# Nanobody mutations at a modelled interface with MazF

The target was the mRNA interferase MazF from Flavobacteriaceae, possibly a single domain of the protein. Its site combined hydrophobic strand residues, an adjoining loop and an acidic patch.

Target sequence: MKKGDIMLIPFPFTNLKGTKRRPAVILYKGESDVIVSFITSKIVRGNTQDLLVQPDVANGLKKPSLIKTHKIATLETELIIGKIGAINKDQIHELNLKLKRILGL

Starting nanobody: QVQLVESGGGLVQAGGSLRLSCAASGFTVSDSIIAWFRRAPGKEREFVAAIYSVFGETYYTDSVKGRFTISRDHAKNTVSLQMNSLRPEDTAVYYCARFRPTRGLGSESAYRYWGQGTRVTVSA

The two are predicted to dock like this:
């Protein structure tokens, strides 16, 4: 897995019996952990800090989705359920610009 | 090497309190999901509580809700279980374990790394 890959992670909406999965894009792959930005299909009006991604075969998304540039987390690699796709080079470039703006870089 | 070591067990009277600790090495608790399970005499190991540190979410089996609190200490790389209003039926060996997303959170088969356990005895 590498930067730009879209992975499924466990999500805490379900209780002890069920599981819910949420997509997240890899920002950085470490040796035993990853840094991700969470992805949501809940489109919020006037949101310019997040990256809108239309679904396609390459990215594996089923709905228009936002990569939440300020919703960043470090997860252990063994929490990753699987890969569903990747964003393209132009989207990685735009993501980088938005992340730089958010982080003041 | 991933390791989990439980401590804090002992003998306590009903109505009393104990605080269990799970010290983790070889991984970071804040990046993980850690759970407590317990095994009462003659019973199967059952889920007690879990913490999903990334989201700050906690989960409890019904019989301990309101009495037990799971928490983490990032600086010490530990997970704790505060057990209040203890009852004789809480008597068990308590284990901490690290989750892998192969099954639901409450399934013991979803946990690959286990501690050796700490004994809790609650007298009437």
């Amino acid at each position: 897995m590498k930067k730009g890959d879209i992975m499924l992670i466990p999500f805490p909406f379900t209780n002890l019996k069920g599981t819910k999965r949420r997509p997240a894009v890899i920002l950085y792959k470490g040796e035993s952990d990853v840094i991700v930005s969470f992805i949501t299909s809940k489109i919020v009006r006037g949101n310019t800090q997040d990256l809108l991604v239309q679904p396609d075969v390459a990215n594996g998304l089923k709905k228009p989705s936002l990569i939440k540039t300020h919703k960043i987390a470090t997860l252990e690699t063994e929490l990753i359920i699987g890969k569903i796709g990747a964003i393209n080079k132009d989207q990685i470039h735009e993501l980088n610009l938005k992340l730089k703006r958010i982080l003041g870089l | 090497q991933v390791q989990l070591v439980e401590s804090g067990g002992g003998l306590v009277q009903a109505g009393g309190s104990l605080r269990l600790s799970c010290a983790a090495s070889g991984f970071t608790v804040s990046d993980s999901i850690i759970a407590w399970f317990r095994r009462a005499p003659g019973k199967e190991r059952e889920f007690v509580a879990a913490i999903y540190s990334v989201f700050g979410e906690t989960y409890y089996t019904d019989s301990v809700k309101g009495r037990f609190t799971i928490s983490r200490d990032h600086a010490k790389n530990t997970v704790s279980l505060q057990m209040n209003s203890l009852r004789p039926e809480d008597t068990a060996v308590y284990y901490c374990a690290r989750f892998r997303p192969t099954r639901g959170l409450g399934s013991e088969s979803a946990y690959r790394y286990w501690g050796q356990g700490t004994r809790v005895t609650v007298s009437a």

Numbering runs sequentially along each chain, without an antibody scheme, and residues belong to the nanobody unless assigned to the target. All structures and outcomes were computed; none was measured.

Initially, CDR1 lay along target T74 to E76, CDR2 covered target P10 to P12 and F38, and CDR3 reached from target E78 to L16. Each step mutated the baseline, meaning the best design so far.

## Step 1: G104S + G106I

G104 grazed target L16, K17 and T19, while G106 formed a backbone hydrogen bond with target L16. Predicted binding was reduced, and the baseline stayed. The variant could not be placed reliably; side chains may have hindered a loop shape that glycine allowed.

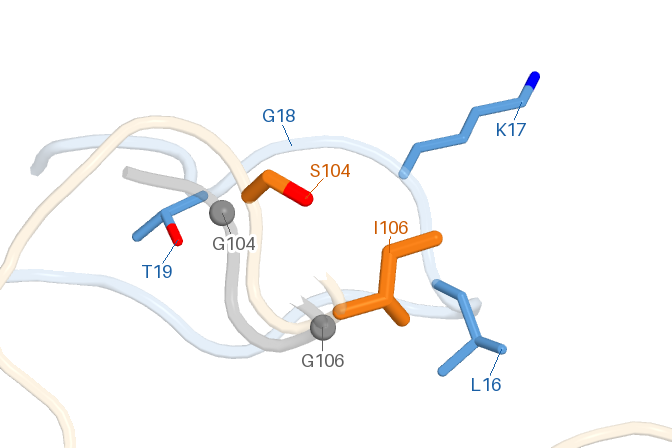
G104S + G106I near target L16 to T19, with old side chains gray, new ones orange and target residues blue. Dashes in these pictures mark polar contacts in a single prediction; the description keeps to bonds found in a majority of the models.

## Step 2: E57K + P101L

E57 touched target P12, and P101 rested against target P10, L79 and I81. Predicted affinity fell sharply, and both mutations were dropped. No dependable complex emerged. Losing proline's compact, rigid ring may have mattered, although the charge reversal could also have contributed.

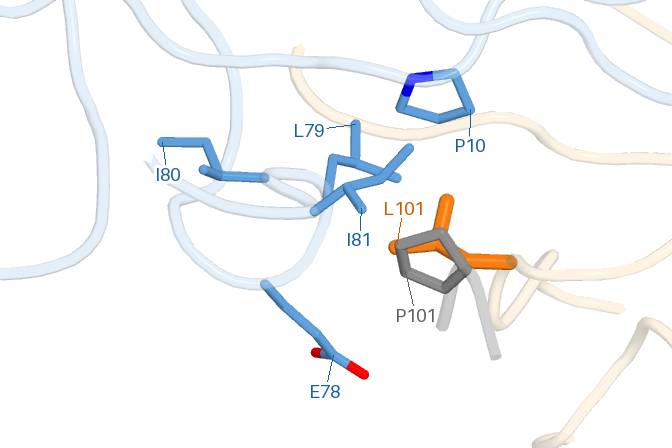
P101L beside target P10, L79 and I81.

## Step 3: Y52K + Y59K

Y52 contacted target P10 and P12 and hydrogen-bonded to the P10 backbone; Y59 brushed target P12 and L16. The predicted effect was strongly negative, leaving the baseline in place. The binding geometry was uncertain, but flexible, charged lysines probably substituted poorly for rings on this nonpolar surface.

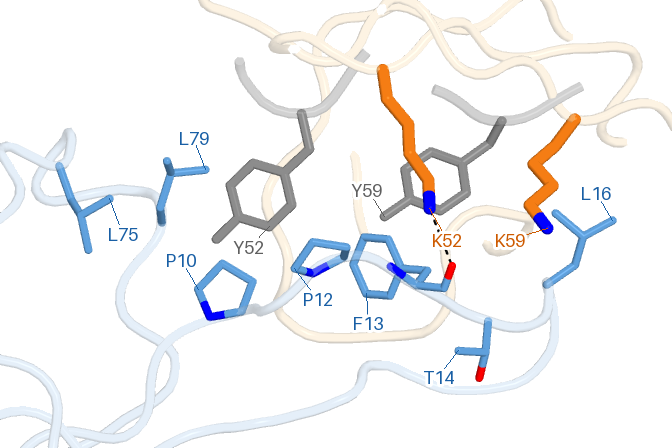
Y52K + Y59K near target P10, P12, F13 and L16.

## Step 4: S32R + G104T

S32 hydrogen-bonded to target E76, and G104 skirted the target's L16 loop. The modelled interface deteriorated greatly, and the pair was discarded. With no trustworthy structure, crowding by either larger side chain remained only a possibility.

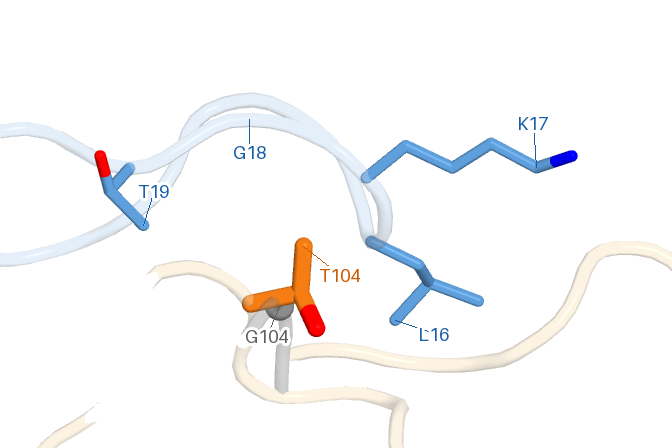
G104T beside target L16 to T19.

## Step 5: I33K + Y52W

I33 lay against target L79, and Y52 against target P10 and P12. The pair was predicted to impair binding severely and was not kept. Its contacts were unresolved. Lysine may have put charge against leucine, or tryptophan may have fitted poorly in tyrosine's space.

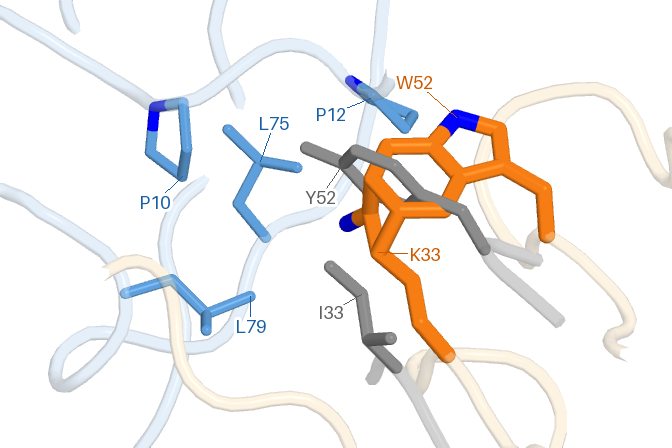
I33K + Y52W with target P10, P12, L75 and L79.

## Step 6: I33P + G106K

I33 contacted target L79, while G106 bonded to the backbone of target L16. Predicted binding was much reduced, so the baseline stood. The nanobody found no convincing orientation, perhaps because adding proline or removing glycine restricted a contacting loop's backbone.

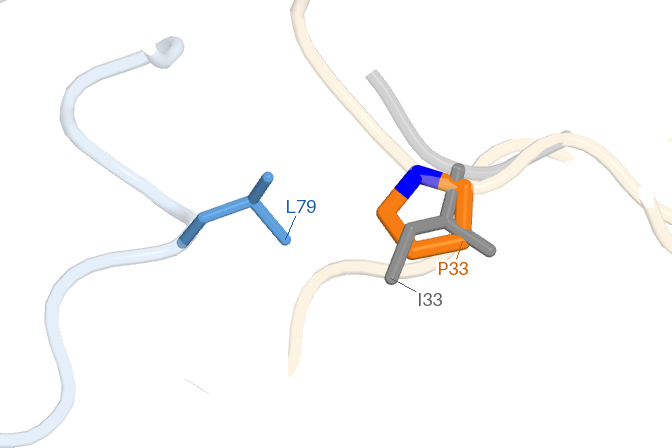
I33P near target L79, with the variant laid onto the earlier design's pose.

## Step 7: S32L + L105P

S32 bonded to target E76, and L105 held target L16 through packing and a backbone hydrogen bond. Predicted affinity fell steeply, and neither mutation was retained. Placement was unreliable. Proline, which lacks an amide hydrogen, may have disturbed backbone pairing, while leucine may have crowded position 32.

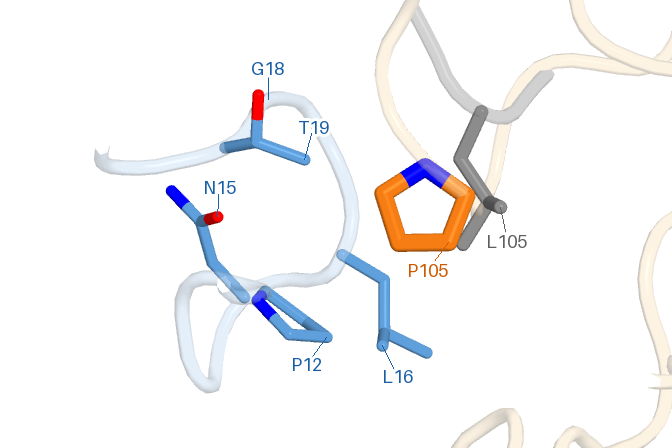
L105P near target P12, N15 and L16.

## Step 8: F55L + R98H

F55 nestled against target F11, P12 and F38; R98 formed salt bridges with target E76 and E78. The predicted effect was strongly negative, and the baseline remained. No new contacts could be assigned. Lost aromatic packing was a plausible cause, though inseparable from the change at position 98.

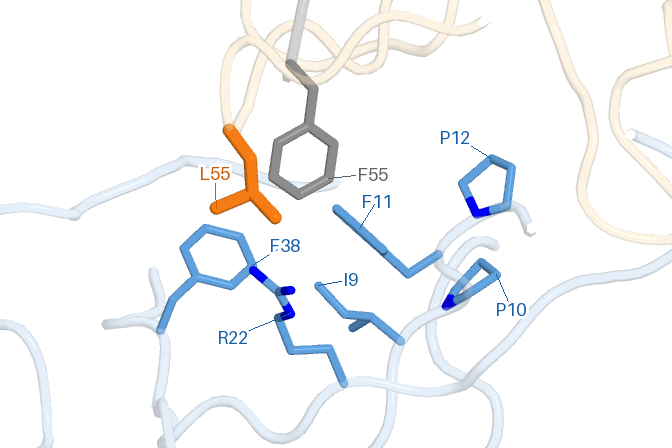
F55L among target I9, F11, P12 and F38.

## Step 9: V54L + R98I

V54 touched target L75, and R98 paired with target E76 and E78. The modelled interface deteriorated markedly, and the variant was set aside. It lacked a credible bound structure, so contacts did not explain the result.

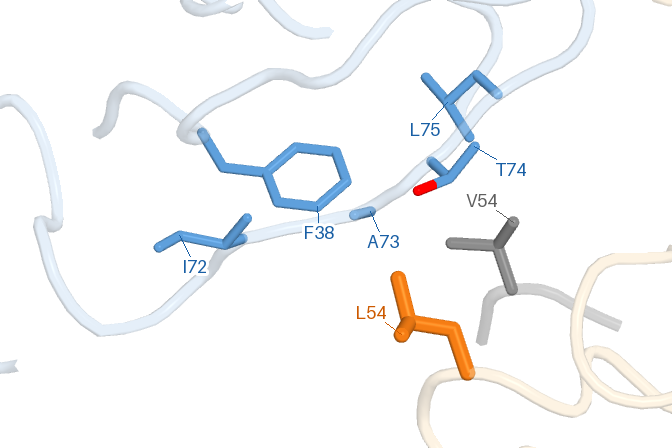
V54L near target F38, A73 and L75.

## Step 10: S32K + F55Y

S32 bonded to target E76, while F55 met target F11, P12 and F38. Predicted binding was greatly reduced, and both mutations were dropped. The arrangement was uncertain; lysine's length or a hydroxyl among nonpolar rings could have been responsible.

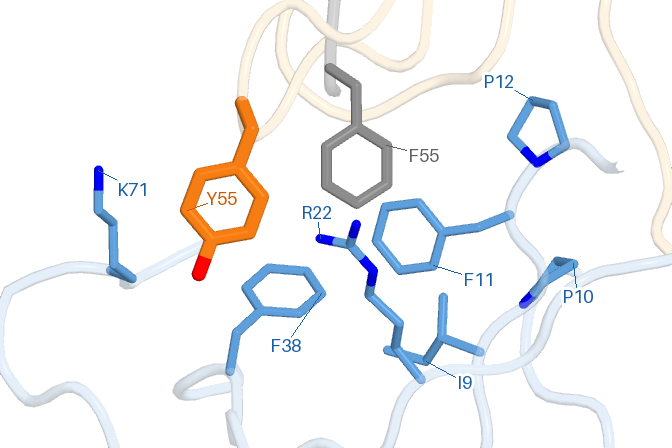
F55Y near target F11, P12, R22 and F38.

## Step 11: F55Y + G106F

F55 adjoined target F11, P12 and F38, and G106 paired with target L16. These mutations were predicted to impair binding heavily, and the starting design remained the baseline. Again no clear complex formed. Both F55Y variants were consistent with an unwelcome hydroxyl, but neither isolated it.

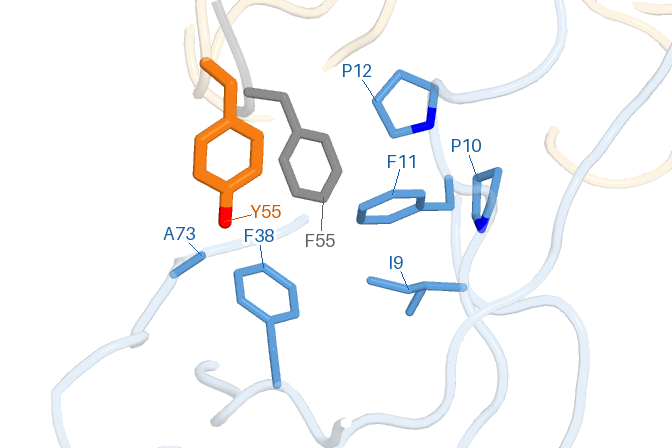
F55Y near target F11, P12 and F38, with the variant superimposed on the earlier design's pose.

## Step 12: D31N + R98N

D31 lay along target T74 to E76, close to the like charge of target D33. R98 formed salt bridges with target E76 and E78. Predicted affinity rose, and this variant became the baseline.

N31 hydrogen-bonded to target D33 and kept the backbone bond to target E76. N98 made no persistent contact, and S32 lost its hydrogen bond. However, R112 gained a salt bridge to target E78, R100 packed against that glutamate, and E57 met target F11. Relief of charge repulsion probably helped, with other arginines serving the acidic patch, although neither mutation was tested alone.

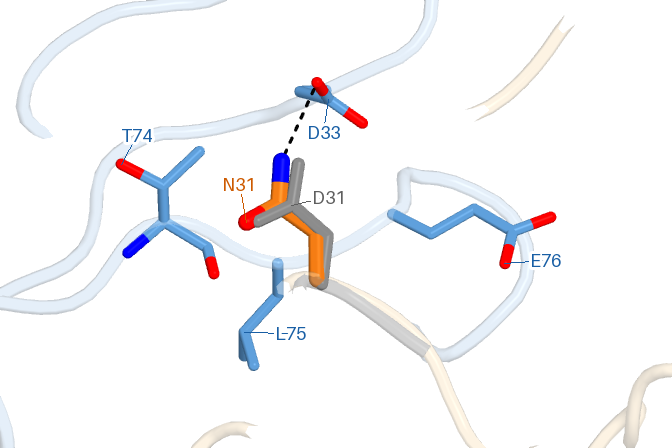
D31N beside target D33 and T74 to E76.

## Step 13: F55K + E57W

In the new baseline, F55 contacted target F11 and F38, and E57 touched target F11. The modelled interface deteriorated substantially, and the pair was discarded. W57 still reached target F11, but K55 retained only target F38, and Y52 also lost target F11. Disruption of the aromatic cluster was a likely reason.

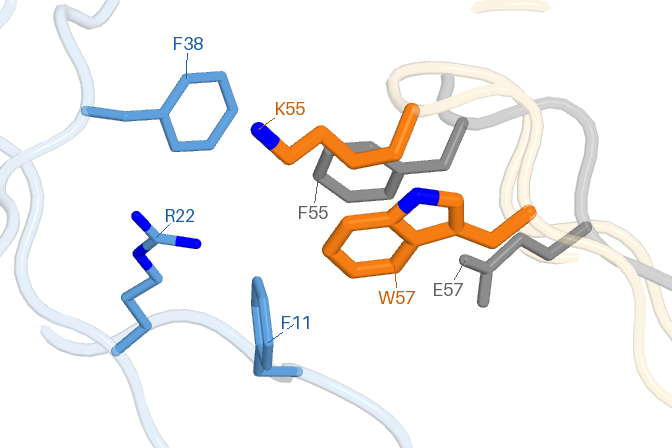
F55K + E57W with target F11, R22 and F38.

## Step 14: S32D + I33V

S32 lightly touched target E76 and L79, while I33 rested on target F13 and L79. Predicted affinity fell sharply, leaving the baseline as it was. No reliable placement resulted. Aspartate may have repelled target E76, and the shorter valine may have loosened the packing.

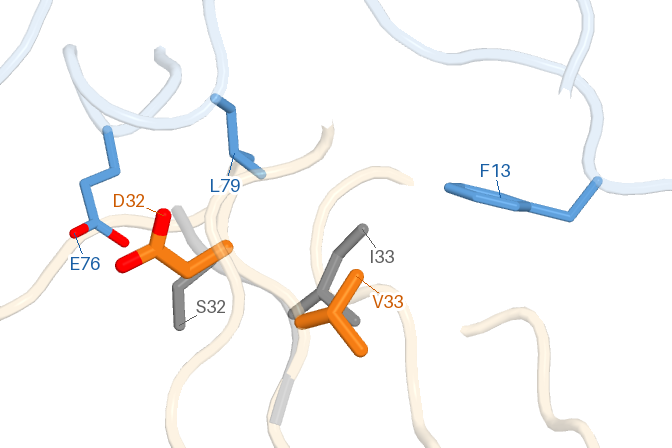
S32D + I33V near target F13, E76 and L79, overlaid on the earlier design's pose.

## Step 15: G104W + L105S

G104 skimmed target L16 to G18; L105 contacted target F13 and L16 and bonded to the latter's backbone. The predicted effect was strongly negative, and neither mutation was kept. The geometry was unresolved, but serine probably supplied too little hydrophobic surface, and tryptophan may have distorted the loop.

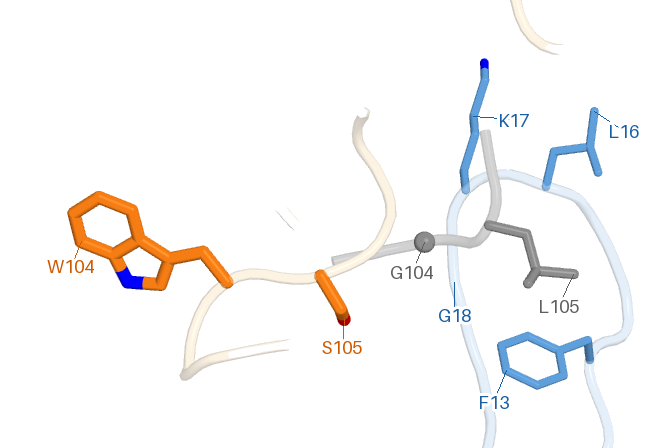
G104W + L105S near target F13 and L16 to G18, laid onto the earlier design's pose.

## Step 16: Y59E + L105I

Y59 leaned on target F13, and L105 on target F13 and L16. Predicted binding was much reduced, so the baseline held. The complex could not be modelled with confidence. Charge beside phenylalanine, or isoleucine's branching near the paired backbone, may have been unfavorable.

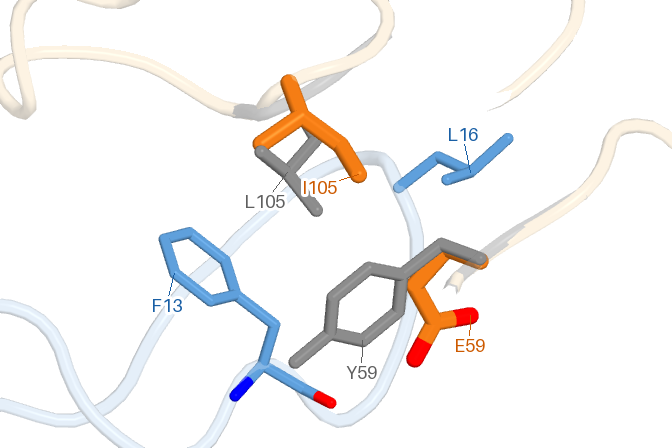
Y59E + L105I near target F13 and L16, superimposed on the earlier design's pose.

## Step 17: N31A + S32A

N31 touched target T74 and L75 and hydrogen-bonded to target D33 and the E76 backbone. S32 grazed target E76 and L79. Predicted binding was improved, and both mutations were carried forward.

A31 lost the bond to target D33 but preserved the packing and backbone bond, while A32 remained marginal. V54 gained contact with target F38, and F55 with target I9. Small, neutral side chains may have let CDR2 settle closer, although their separate contributions were unknown.

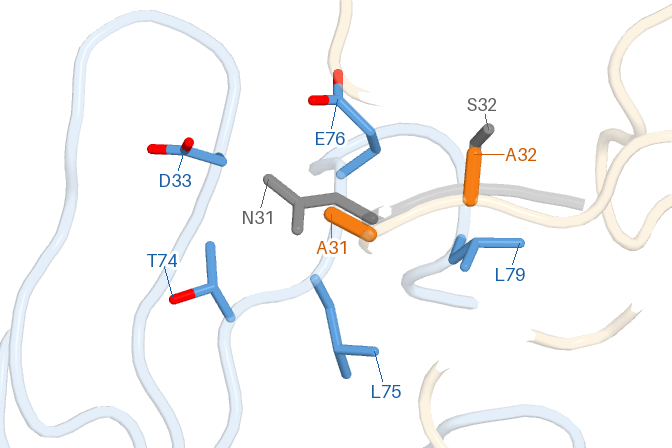
N31A + S32A beside target D33, T74 to E76 and L79.

## D31A + S32A + R98N

The best design overall came from step 17. Its predicted binding was greatly improved over the start, and its interface was modelled with moderate confidence.

Final sequence: QVQLVESGGGLVQAGGSLRLSCAASGFTVSAAIIAWFRRAPGKEREFVAAIYSVFGETYYTDSVKGRFTISRDHAKNTVSLQMNSLRPEDTAVYYCANFRPTRGLGSESAYRYWGQGTRVTVSA

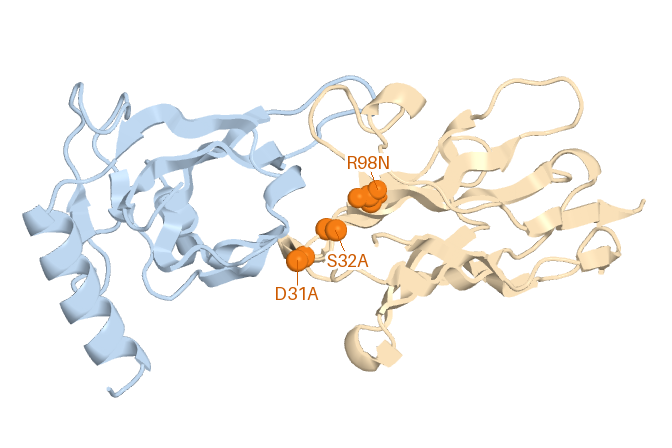
The final complex, with the target pale blue, the nanobody pale orange and side chains differing from the start as orange spheres.

The predictions favored broad hydrophobic coverage: aromatic Y52, F55 and Y59 around target F11, F13 and F38, with nonpolar I33, V54 and P101 around target L75, L79 and I81. At target L16, they favored leucine at 105 flanked by glycines, with L105 and G106 supplying backbone hydrogen bonds. Small, neutral residues suited positions 31 and 32, where backbone pairing with target E76 persisted and side-chain hydrogen bonds were dispensable. R100 and R112 complemented target E78 without an arginine at 98.

Because mutations came in pairs, individual preferences remained inferences. Overall, the predictions favored avoiding negative charge near target D33, bulk at 32, 104 or 106, proline at 33 or 105, and charged replacements for the hydrophobic contact residues.